Researcher: The target is a lipoyl-binding domain-containing protein from Anaerolineales.

Target sequence: MIWLNGRTHQYERVLPRGGGAASLDVSLSATIPAVVADILVNVGDQVQDGDKLILLESMKMVIPIQAPYSGTVSAINCQKGESVQAGTPLIELDET

Starting binder: SEITRILREYLEVFREKFGDDPELYEDFKEFVEDVIKDEGMSPREVLRRMERFFIRLFEKLMEKPDPGTREKIQKLYEFYQEMPKKFYRYIRSN

Backbone model:
């Protein structure tokens, strides 16, 4: 985790990047253990409130991760087929 | 406060949807009341506490994953997806 982000795990806890009040960097996390079934967007894509961004599969259910507001995808932190734990950040969305 | 009003509204919706499960309802009610007691809490901190609450709730439910549990998790996930939106709107407006 590395050289990609160049940071230690301690940064993820409640990383104070949110100090930039004008721009909201919000991580959308898995709330249950799941497998990433599909990633429907790319970094740089603009999305609208309610748009499906990632499909998770857990307990034979397909669980969409949806945009909670309109914004731009700033990072995707998972890959199709990956097993993720509850609390795992999956995608970051800048508010527009 | 506006945060208190939003949380009480969600508690009422939660009671309508999940009131037939007294343990589940009481768990959420306790969460809501604890958050309301801390009147200085920012909307972002409320969102973080919601996430932690629902993660623990889903963990608890997944210990017994039968067909009725699956449906309950799906309904809870749908509720959870809608719940943060009012806080995001509040943050954007303020």
């Amino acid at each position: 985790m590395i050289w990609l982000n160049g940071r230690t795990h301690q940064y993820e806890r409640v990383l104070p990047r949110g100090g930039g009040a004008a721009s909201l960097d919000v991580s959308l996390s898995a709330t249950i253990p799941a497998v990433v079934a599909d990633i429907l967007v790319n970094v740089g894509d603009q999305v609208q409130d309610g748009d499906k961004l990632i499909l998770l599969e857990s307990m034979k259910m397909v669980i969409p991760i949806q945009a909670p507001y309109s914004g731009t995808v700033s990072a995707i932190n998972c890959q199709k087929g990956e097993s993720v734990q509850a609390g795992t950040p999956l995608i970051e969305l800048d508010e527009t | 406060s506006e945060i208190t009003r939003i949380l009480r509204e969600y508690l009422e919706v939660f009671r309508e949807k999940f009131g037939d499960d007294p343990e589940l309802y009481e768990d959420f009610k306790e969460f809501v009341e604890d958050v309301i007691k801390d009147e200085g809490m920012s909307p972002r901190e409320v969102l973080r506490r919601m996430e932690r609450f629902f993660i623990r709730l889903f963990e608890k439910l997944m210990e017994k994953p039968d067909p009725g549990t699956r449906e309950k998790i799906q309904k809870l996930y749908e509720f959870y997806q809608e719940m943060p939106k009012k806080f995001y709107r509040y943050i954007r407006s303020n």

Modeller: Every structure and outcome here comes from a computer prediction, with nothing measured in an assay.

Researcher: The first variant is R70E/R92L, in binder helix 4. R70 lies against target M59 and M61 and hydrogen-bonds to the M59 backbone, while R92 forms a salt bridge with target E95. What happens?

Modeller: The modelled interaction is about as strong as before, so the starting binder remains the parent sequence. E70 keeps only the M61 contact, and L92 rests against target L24, Y69 and E95. That new packing may offset the lost polar bonds.

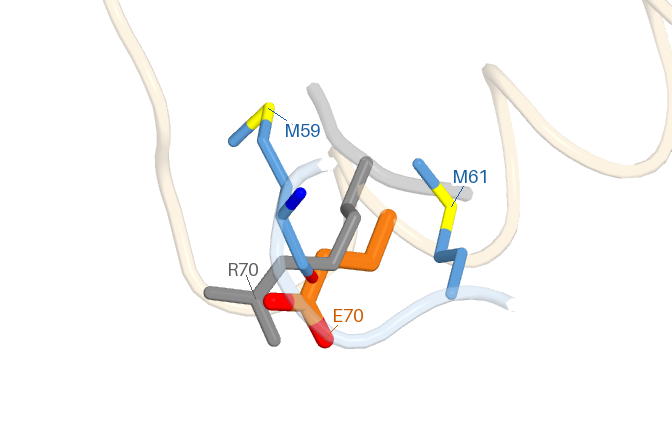
R70E beside target M59 and M61, with the old side chain gray, the new one orange and target residues blue. Here and below, any dashes link polar atoms that lie close in one sampled model; the text counts only contacts that most of the models share.

Researcher: What about R70F/R92A, replacing the same arginines at target M59, M61 and E95?

Modeller: It is disfavored by the calculation, and the binder has no reliable placement. Alanine may be too small to pack as leucine does, or the rigid phenylalanine may fit poorly beside the methionines.

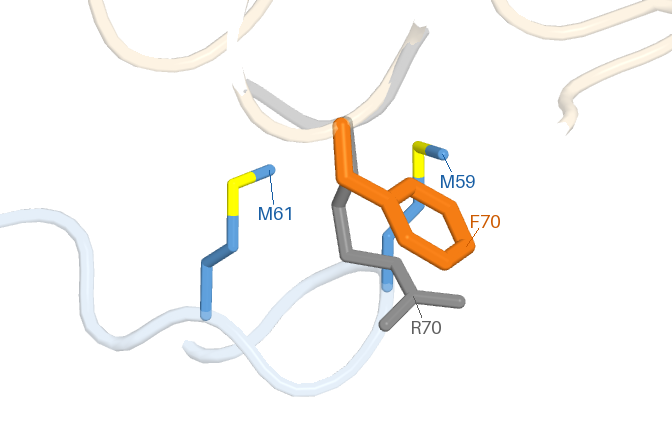
R70F laid onto the parent's pose, beside target M59 and M61.

Researcher: I55N/R70A pairs another swap at R70 with one in helix 3, where I55 packs against target T31 and A86. How does it fare?

Modeller: It underperforms badly in silico. The pose is too uncertain to read contacts from, but a polar asparagine and a short alanine plausibly remove nonpolar packing from both helices at once.

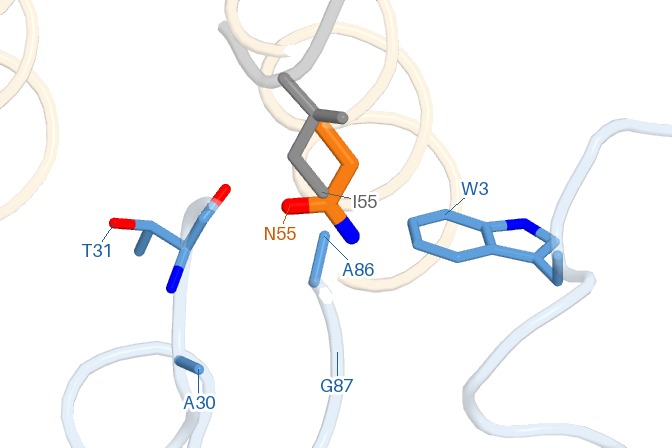
I55N among target A30, T31, A86 and G87.

Researcher: And M62L/I73M? Binder M62, in helix 3, touches target I32, P33 and M59, while I73, in helix 4, touches target M59 and M61.

Modeller: The pair is predicted to diminish binding, and no dependable pose emerges. Both swaps stay hydrophobic, which suggests that side-chain shape matters around target M59, though either could be responsible.

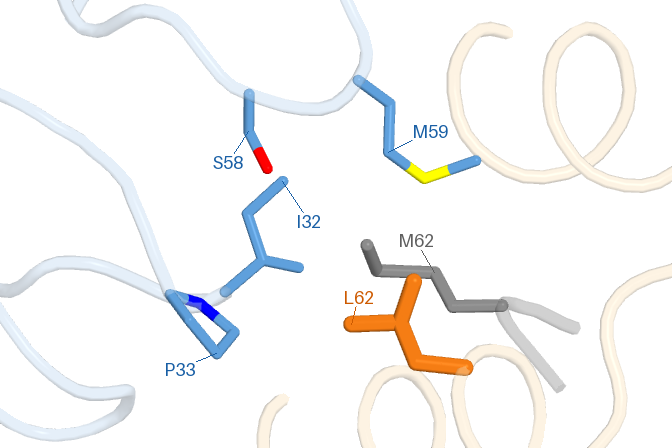
M62L near target I32, P33, S58 and M59.

Researcher: R70V/Y77W changes the arginine at the target's methionines along with helix 4's Y77, which lies on target I63 and hydrogen-bonds to the P64 backbone. What is the effect?

Modeller: The modelled interaction gets much weaker, leaving the new contacts unknown. Tryptophan may be too bulky against that target strand, and valine is both short and a poor helix former.

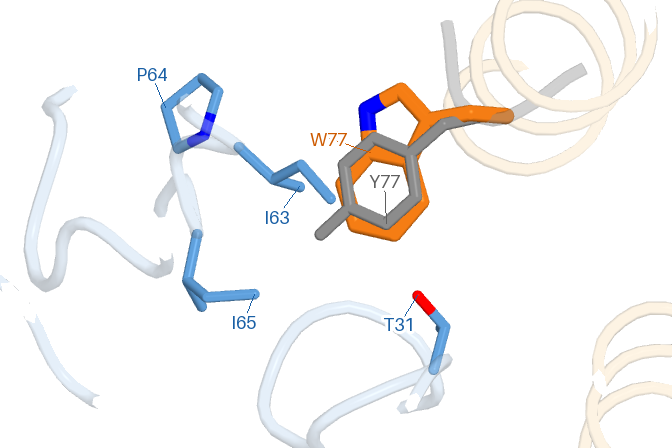
Y77W beside target T31, I63, P64 and I65.

Researcher: Next is I55T/R70E/Y80E/Y88R. Besides I55 at target T31 and A86 and R70 at the methionines, it replaces two helix 4 tyrosines: Y80, on target T31, and Y88, on target V26, P68 and Y69.

Modeller: The calculation strongly disfavors it and cannot place the binder with confidence. Since R70E is tolerated alongside R92L, the likelier cost is making the other three packing residues polar or charged.

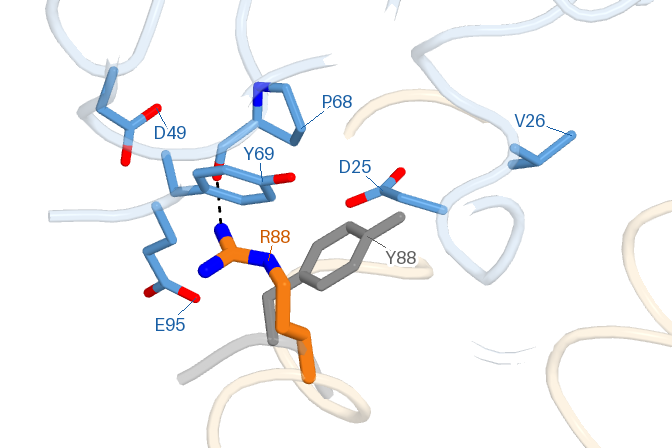
Y88R with nearby target residues, including V26, P68 and Y69.

Researcher: What does Q81T/I91M do? In helix 4, Q81 hydrogen-bonds to target Q66 and the P64 backbone, and I91 touches target L24.

Modeller: Predicted binding hardly changes, and the parent sequence stays. Neither new residue keeps a consistent hold on the target, so those contacts appear dispensable in this design.

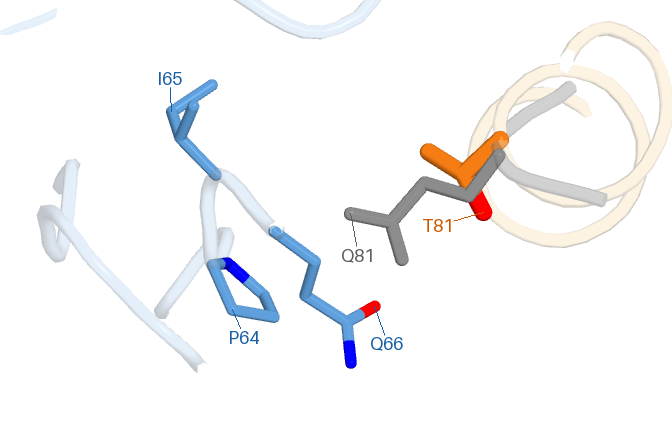
Q81T beside target P64, I65 and Q66.

Researcher: I55H/M62L alters helix 3 where I55 meets target T31 and A86, and where M62 meets target I32, P33 and M59. How does it compare?

Modeller: It underperforms in silico, without a trustworthy pose. Every variant so far that alters I55 or M62 loses ground, hinting that their hydrophobic shapes suit this patch, although neither is changed alone.

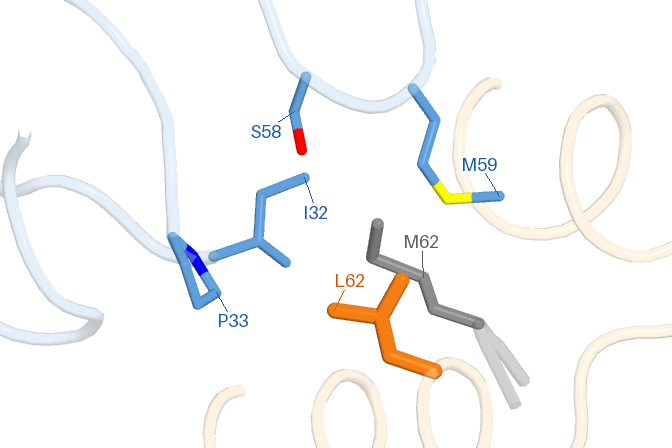
M62L with target I32, P33, S58 and M59 around it.

Researcher: Y77N/Y88L removes the binder rings lying at target I63 and P64 and at target V26, P68 and Y69. What follows?

Modeller: The calculation finds little difference, so neither swap is kept. N77 only grazes target T31, I63 and P64, while L88 still covers P68 and Y69. Binder Q81 moves its hydrogen bond with target Q66 to that residue's backbone. Leucine seems to preserve enough packing here, and position 77 tolerates a small polar group.

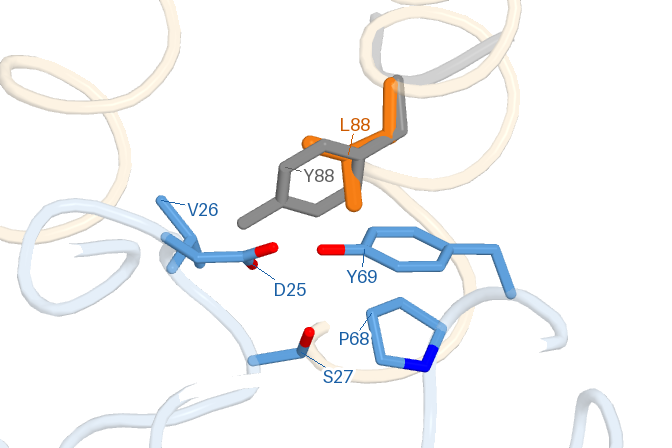
Y88L near target V26, S27, P68 and Y69.

Researcher: And I36V/F58M? I36, in helix 2, has no stable target contact, while F58, in helix 3, sits on target T31 and I32.

Modeller: It comes out level in silico, leaving the parent sequence in place. The pose shifts, M58 touches only I32, and binder Q81 loses its hydrogen bond to target Q66. A flexible hydrophobic chain apparently can stand in for the ring.

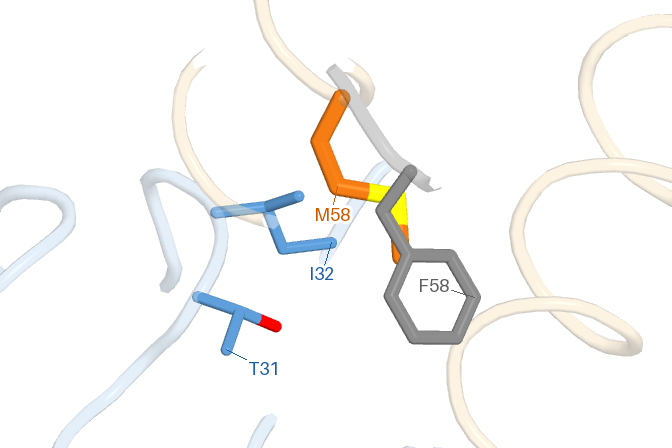
F58M beside target T31 and I32.

Researcher: In E51L/Y77H, helix 3's E51 starts with a hydrogen bond to target S29, and Y77 with its contacts at target I63 and P64. What is predicted?

Modeller: The modelled interaction gets much stronger, and this becomes the parent sequence. L51 packs against target V26. H77 keeps the P64 backbone bond and lies against both I63 and P64. Binder Y80 and Y88 gain hydrogen bonds to the target's V26 backbone, and Q81 trades its earlier bonds for one to the Q66 backbone. Leucine is easier to bury than glutamate, and the smaller ring may let helix 4 settle better, but the credit cannot be divided.

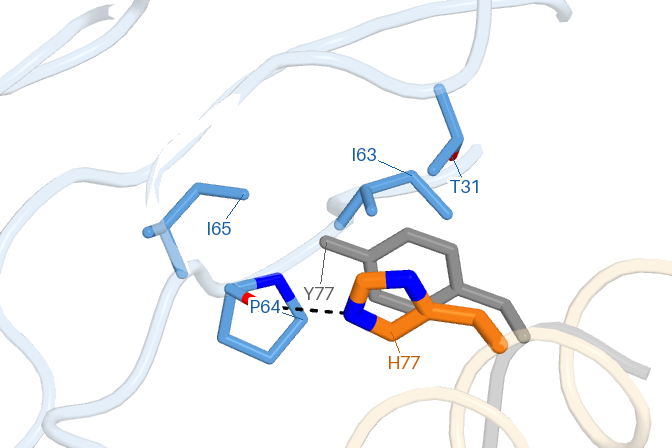
Y77H beside target T31, I63, P64 and I65.

Researcher: On that parent, what about Q74F/K85Y in helix 4? Q74 touches target M61, and K85 forms a salt bridge with target D49 and touches P68.

Modeller: It is predicted to diminish binding sharply. F74 still meets M61, while Y85 lies against target A67 and P68 and hydrogen-bonds to the A67 backbone. Binder Y88 also gains a bond to the target's L24 backbone. Losing the salt bridge may outweigh these additions, though F74 could contribute.

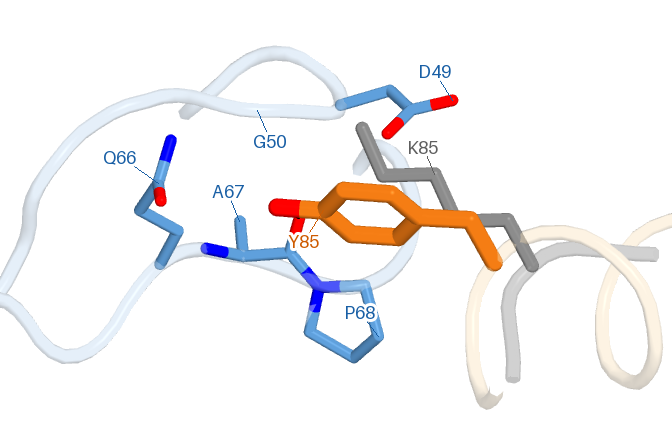
K85Y near target D49, Q66, A67 and P68.

Researcher: E63N/R70K changes a helix 3 glutamate with no regular target contact, plus the arginine that now touches target M61 and bonds to the M59 backbone. How does that go?

Modeller: It is favored by the calculation, and both swaps carry forward. K70 keeps the backbone bond and packs against M59 as well as M61, while binder N63 stays off the target. Lysine's slimmer tip may fit the methionines better, though an indirect effect of N63 is possible.

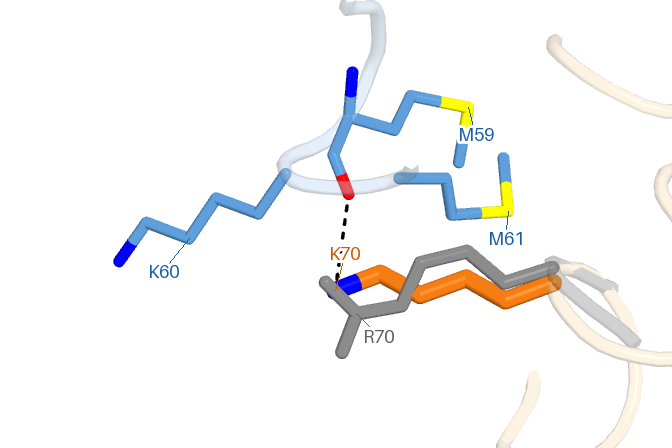
R70K beside target M59, K60 and M61, with the earlier binder laid onto the variant's pose.

Researcher: What of F53L/P84L? F53, in helix 3, makes no lasting target contact, and P84, in helix 4, rests on target V26.

Modeller: This variant outperforms in silico and becomes the parent sequence. L53 remains out of contact, but the pose shifts: L84 meets target S27, and binder Y88 both packs and hydrogen-bonds there. Binder L47 and Y80 let go of target V26. Replacing a proline may regularize helix 4, although the effect of F53L cannot be separated out.

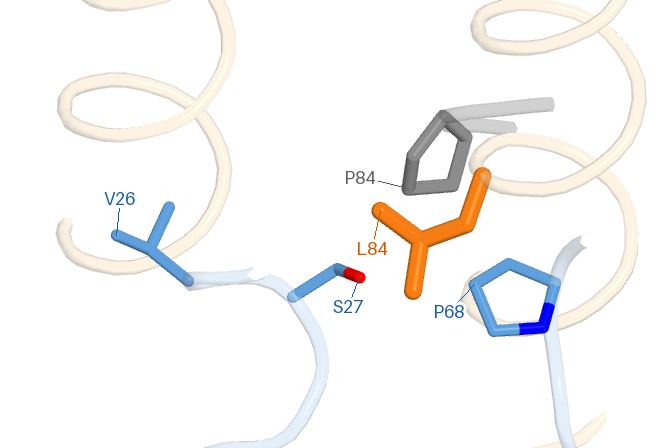
P84L beside target V26, S27 and P68.

Researcher: Q74I/R89D replaces the glutamine on target M61 and a helix 4 arginine that forms a salt bridge with target D49. What is the result?

Modeller: Predicted binding is essentially unchanged, and the swaps are dropped. I74 keeps the M61 contact, while D89 puts a negative charge near D49. The contacts do not explain why that apparent repulsion costs so little.

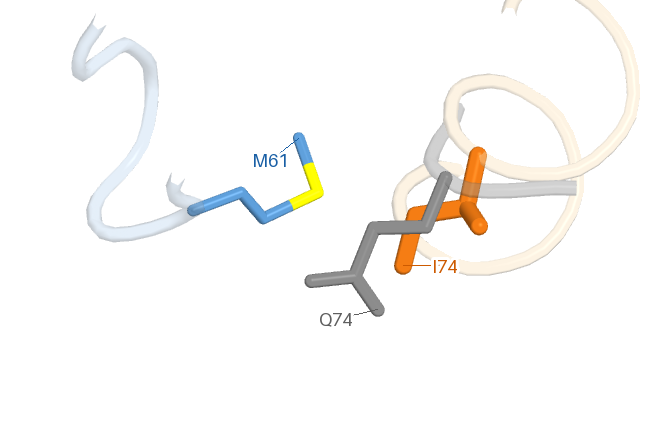
Q74I beside target M61.

Researcher: Next is F54D/Y88L. F54, in helix 3, just brushes target T31. Y88 now lies against target L24, S27, P68 and Y69, with hydrogen bonds to S27 and the L24 backbone.

Modeller: The modelled interaction becomes far weaker. D54 packs against and hydrogen-bonds to T31, but L88 retains only P68. Binder Q81 loses its bond to target Q66, although L47 and R92 pick up target S23 and Y69, respectively. Y88L is tolerated in the earlier Y77N/Y88L variant, so either the tyrosine matters more in this pose or a charge replacing F54 is costly, perhaps to the binder's own packing.

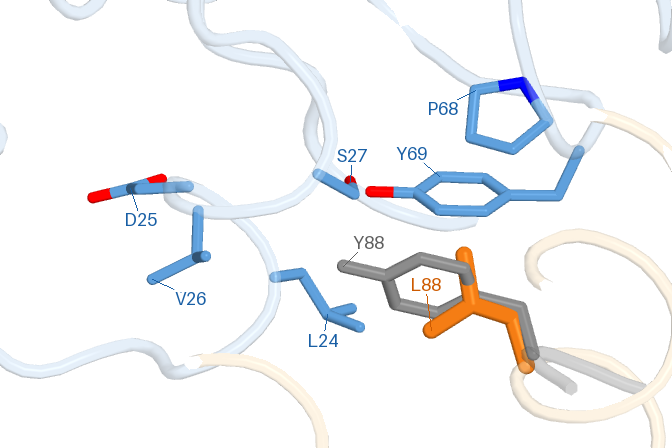
Y88L among target L24, S27, P68 and Y69.

Researcher: How about Q74E/Q81I, where Q74 touches target M61 and Q81 hydrogen-bonds to the target's Q66 backbone?

Modeller: The calculation disfavors it. E74 stays on M61, I81 scarcely reaches Q66, and binder Y88 loses its bond to the target's L24 backbone. A charge against methionine may be unwelcome. The lost bonds may also count, though the starting design tolerates Q81T.

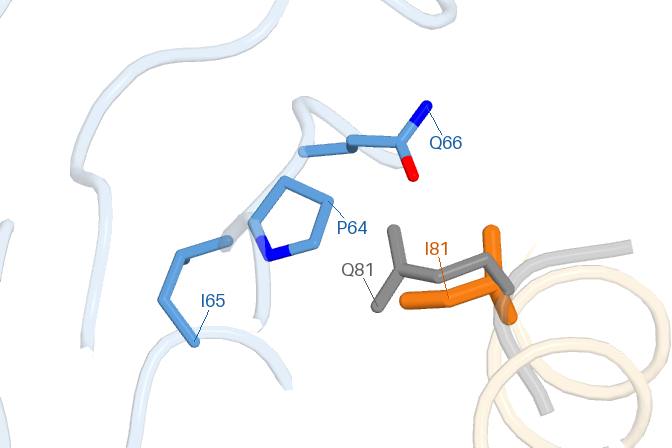
Q81I beside target P64, I65 and Q66.

Researcher: And Y10R/D27L/F58M/K85R? Y10, in helix 1, and D27, in helix 2, have no persistent target contact. F58 sits on target T31 and I32, and K85 pairs with target D49.

Modeller: The set is predicted to boost binding and is kept. M58 covers T31 and I32, and R85 holds the salt bridge while also touching target P68. R10 and L27 stay off the target, and binder Y88 loses its L24 backbone bond. Arginine's longer reach may help, but no swap is isolated, and the two outside the interface could act through the fold.

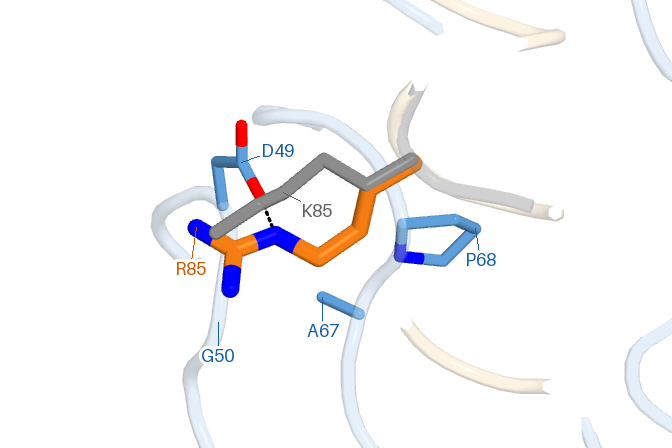
K85R near target D49, G50, A67 and P68.

Researcher: Which design is best overall?

Modeller: That last variant, which far outperforms the start in silico and has a confidently predicted interface. It carries Y10R/D27L/E51L/F53L/F58M/E63N/R70K/Y77H/P84L/K85R.

Final binder: SEITRILRERLEVFREKFGDDPELYELFKEFVEDVIKDEGMSPREVLRRMLRLFIRLMEKLMNKPDPGTKEKIQKLHEFYQEMLRKFYRYIRSN

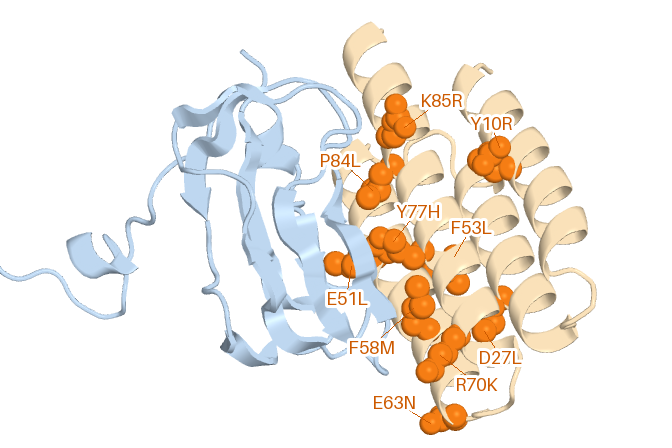
The whole final complex, with the target pale blue, the binder pale orange and side chains that differ from the start as orange spheres.

Researcher: What does this target want from a binder?

Modeller: The predictions favor a well-fitted hydrophobic face on helices 3 and 4. Binder I55, M58, M62 and I73 cover target T31, I32, P33, M59, M61 and A86, with either methionine or phenylalanine serving at 58. Further along, binder L47 meets target L24 and V26, L51 meets S29, and the Y80 and Y88 rings cover T31, P68 and Y69.

They also favor side chains that hydrogen-bond to exposed target backbone: lysine at 70 for M59, a compact histidine at 77 for P64, and, less certainly, glutamine at 81 for Q66. A positive residue at 85 suits target D49, whereas the salt bridges from binder R89 and R92 appear more expendable. Leucine at 84 is preferred to proline, at least together with F53L.

The calculations argue against polar residues at 55, leucine at 62, acids at 54, 74 or 80, tryptophan at 77, and giving up the charge at 85 or, in the later pose, the ring at 88. Each warning comes from combined swaps, so it marks a predicted risk rather than an isolated cause.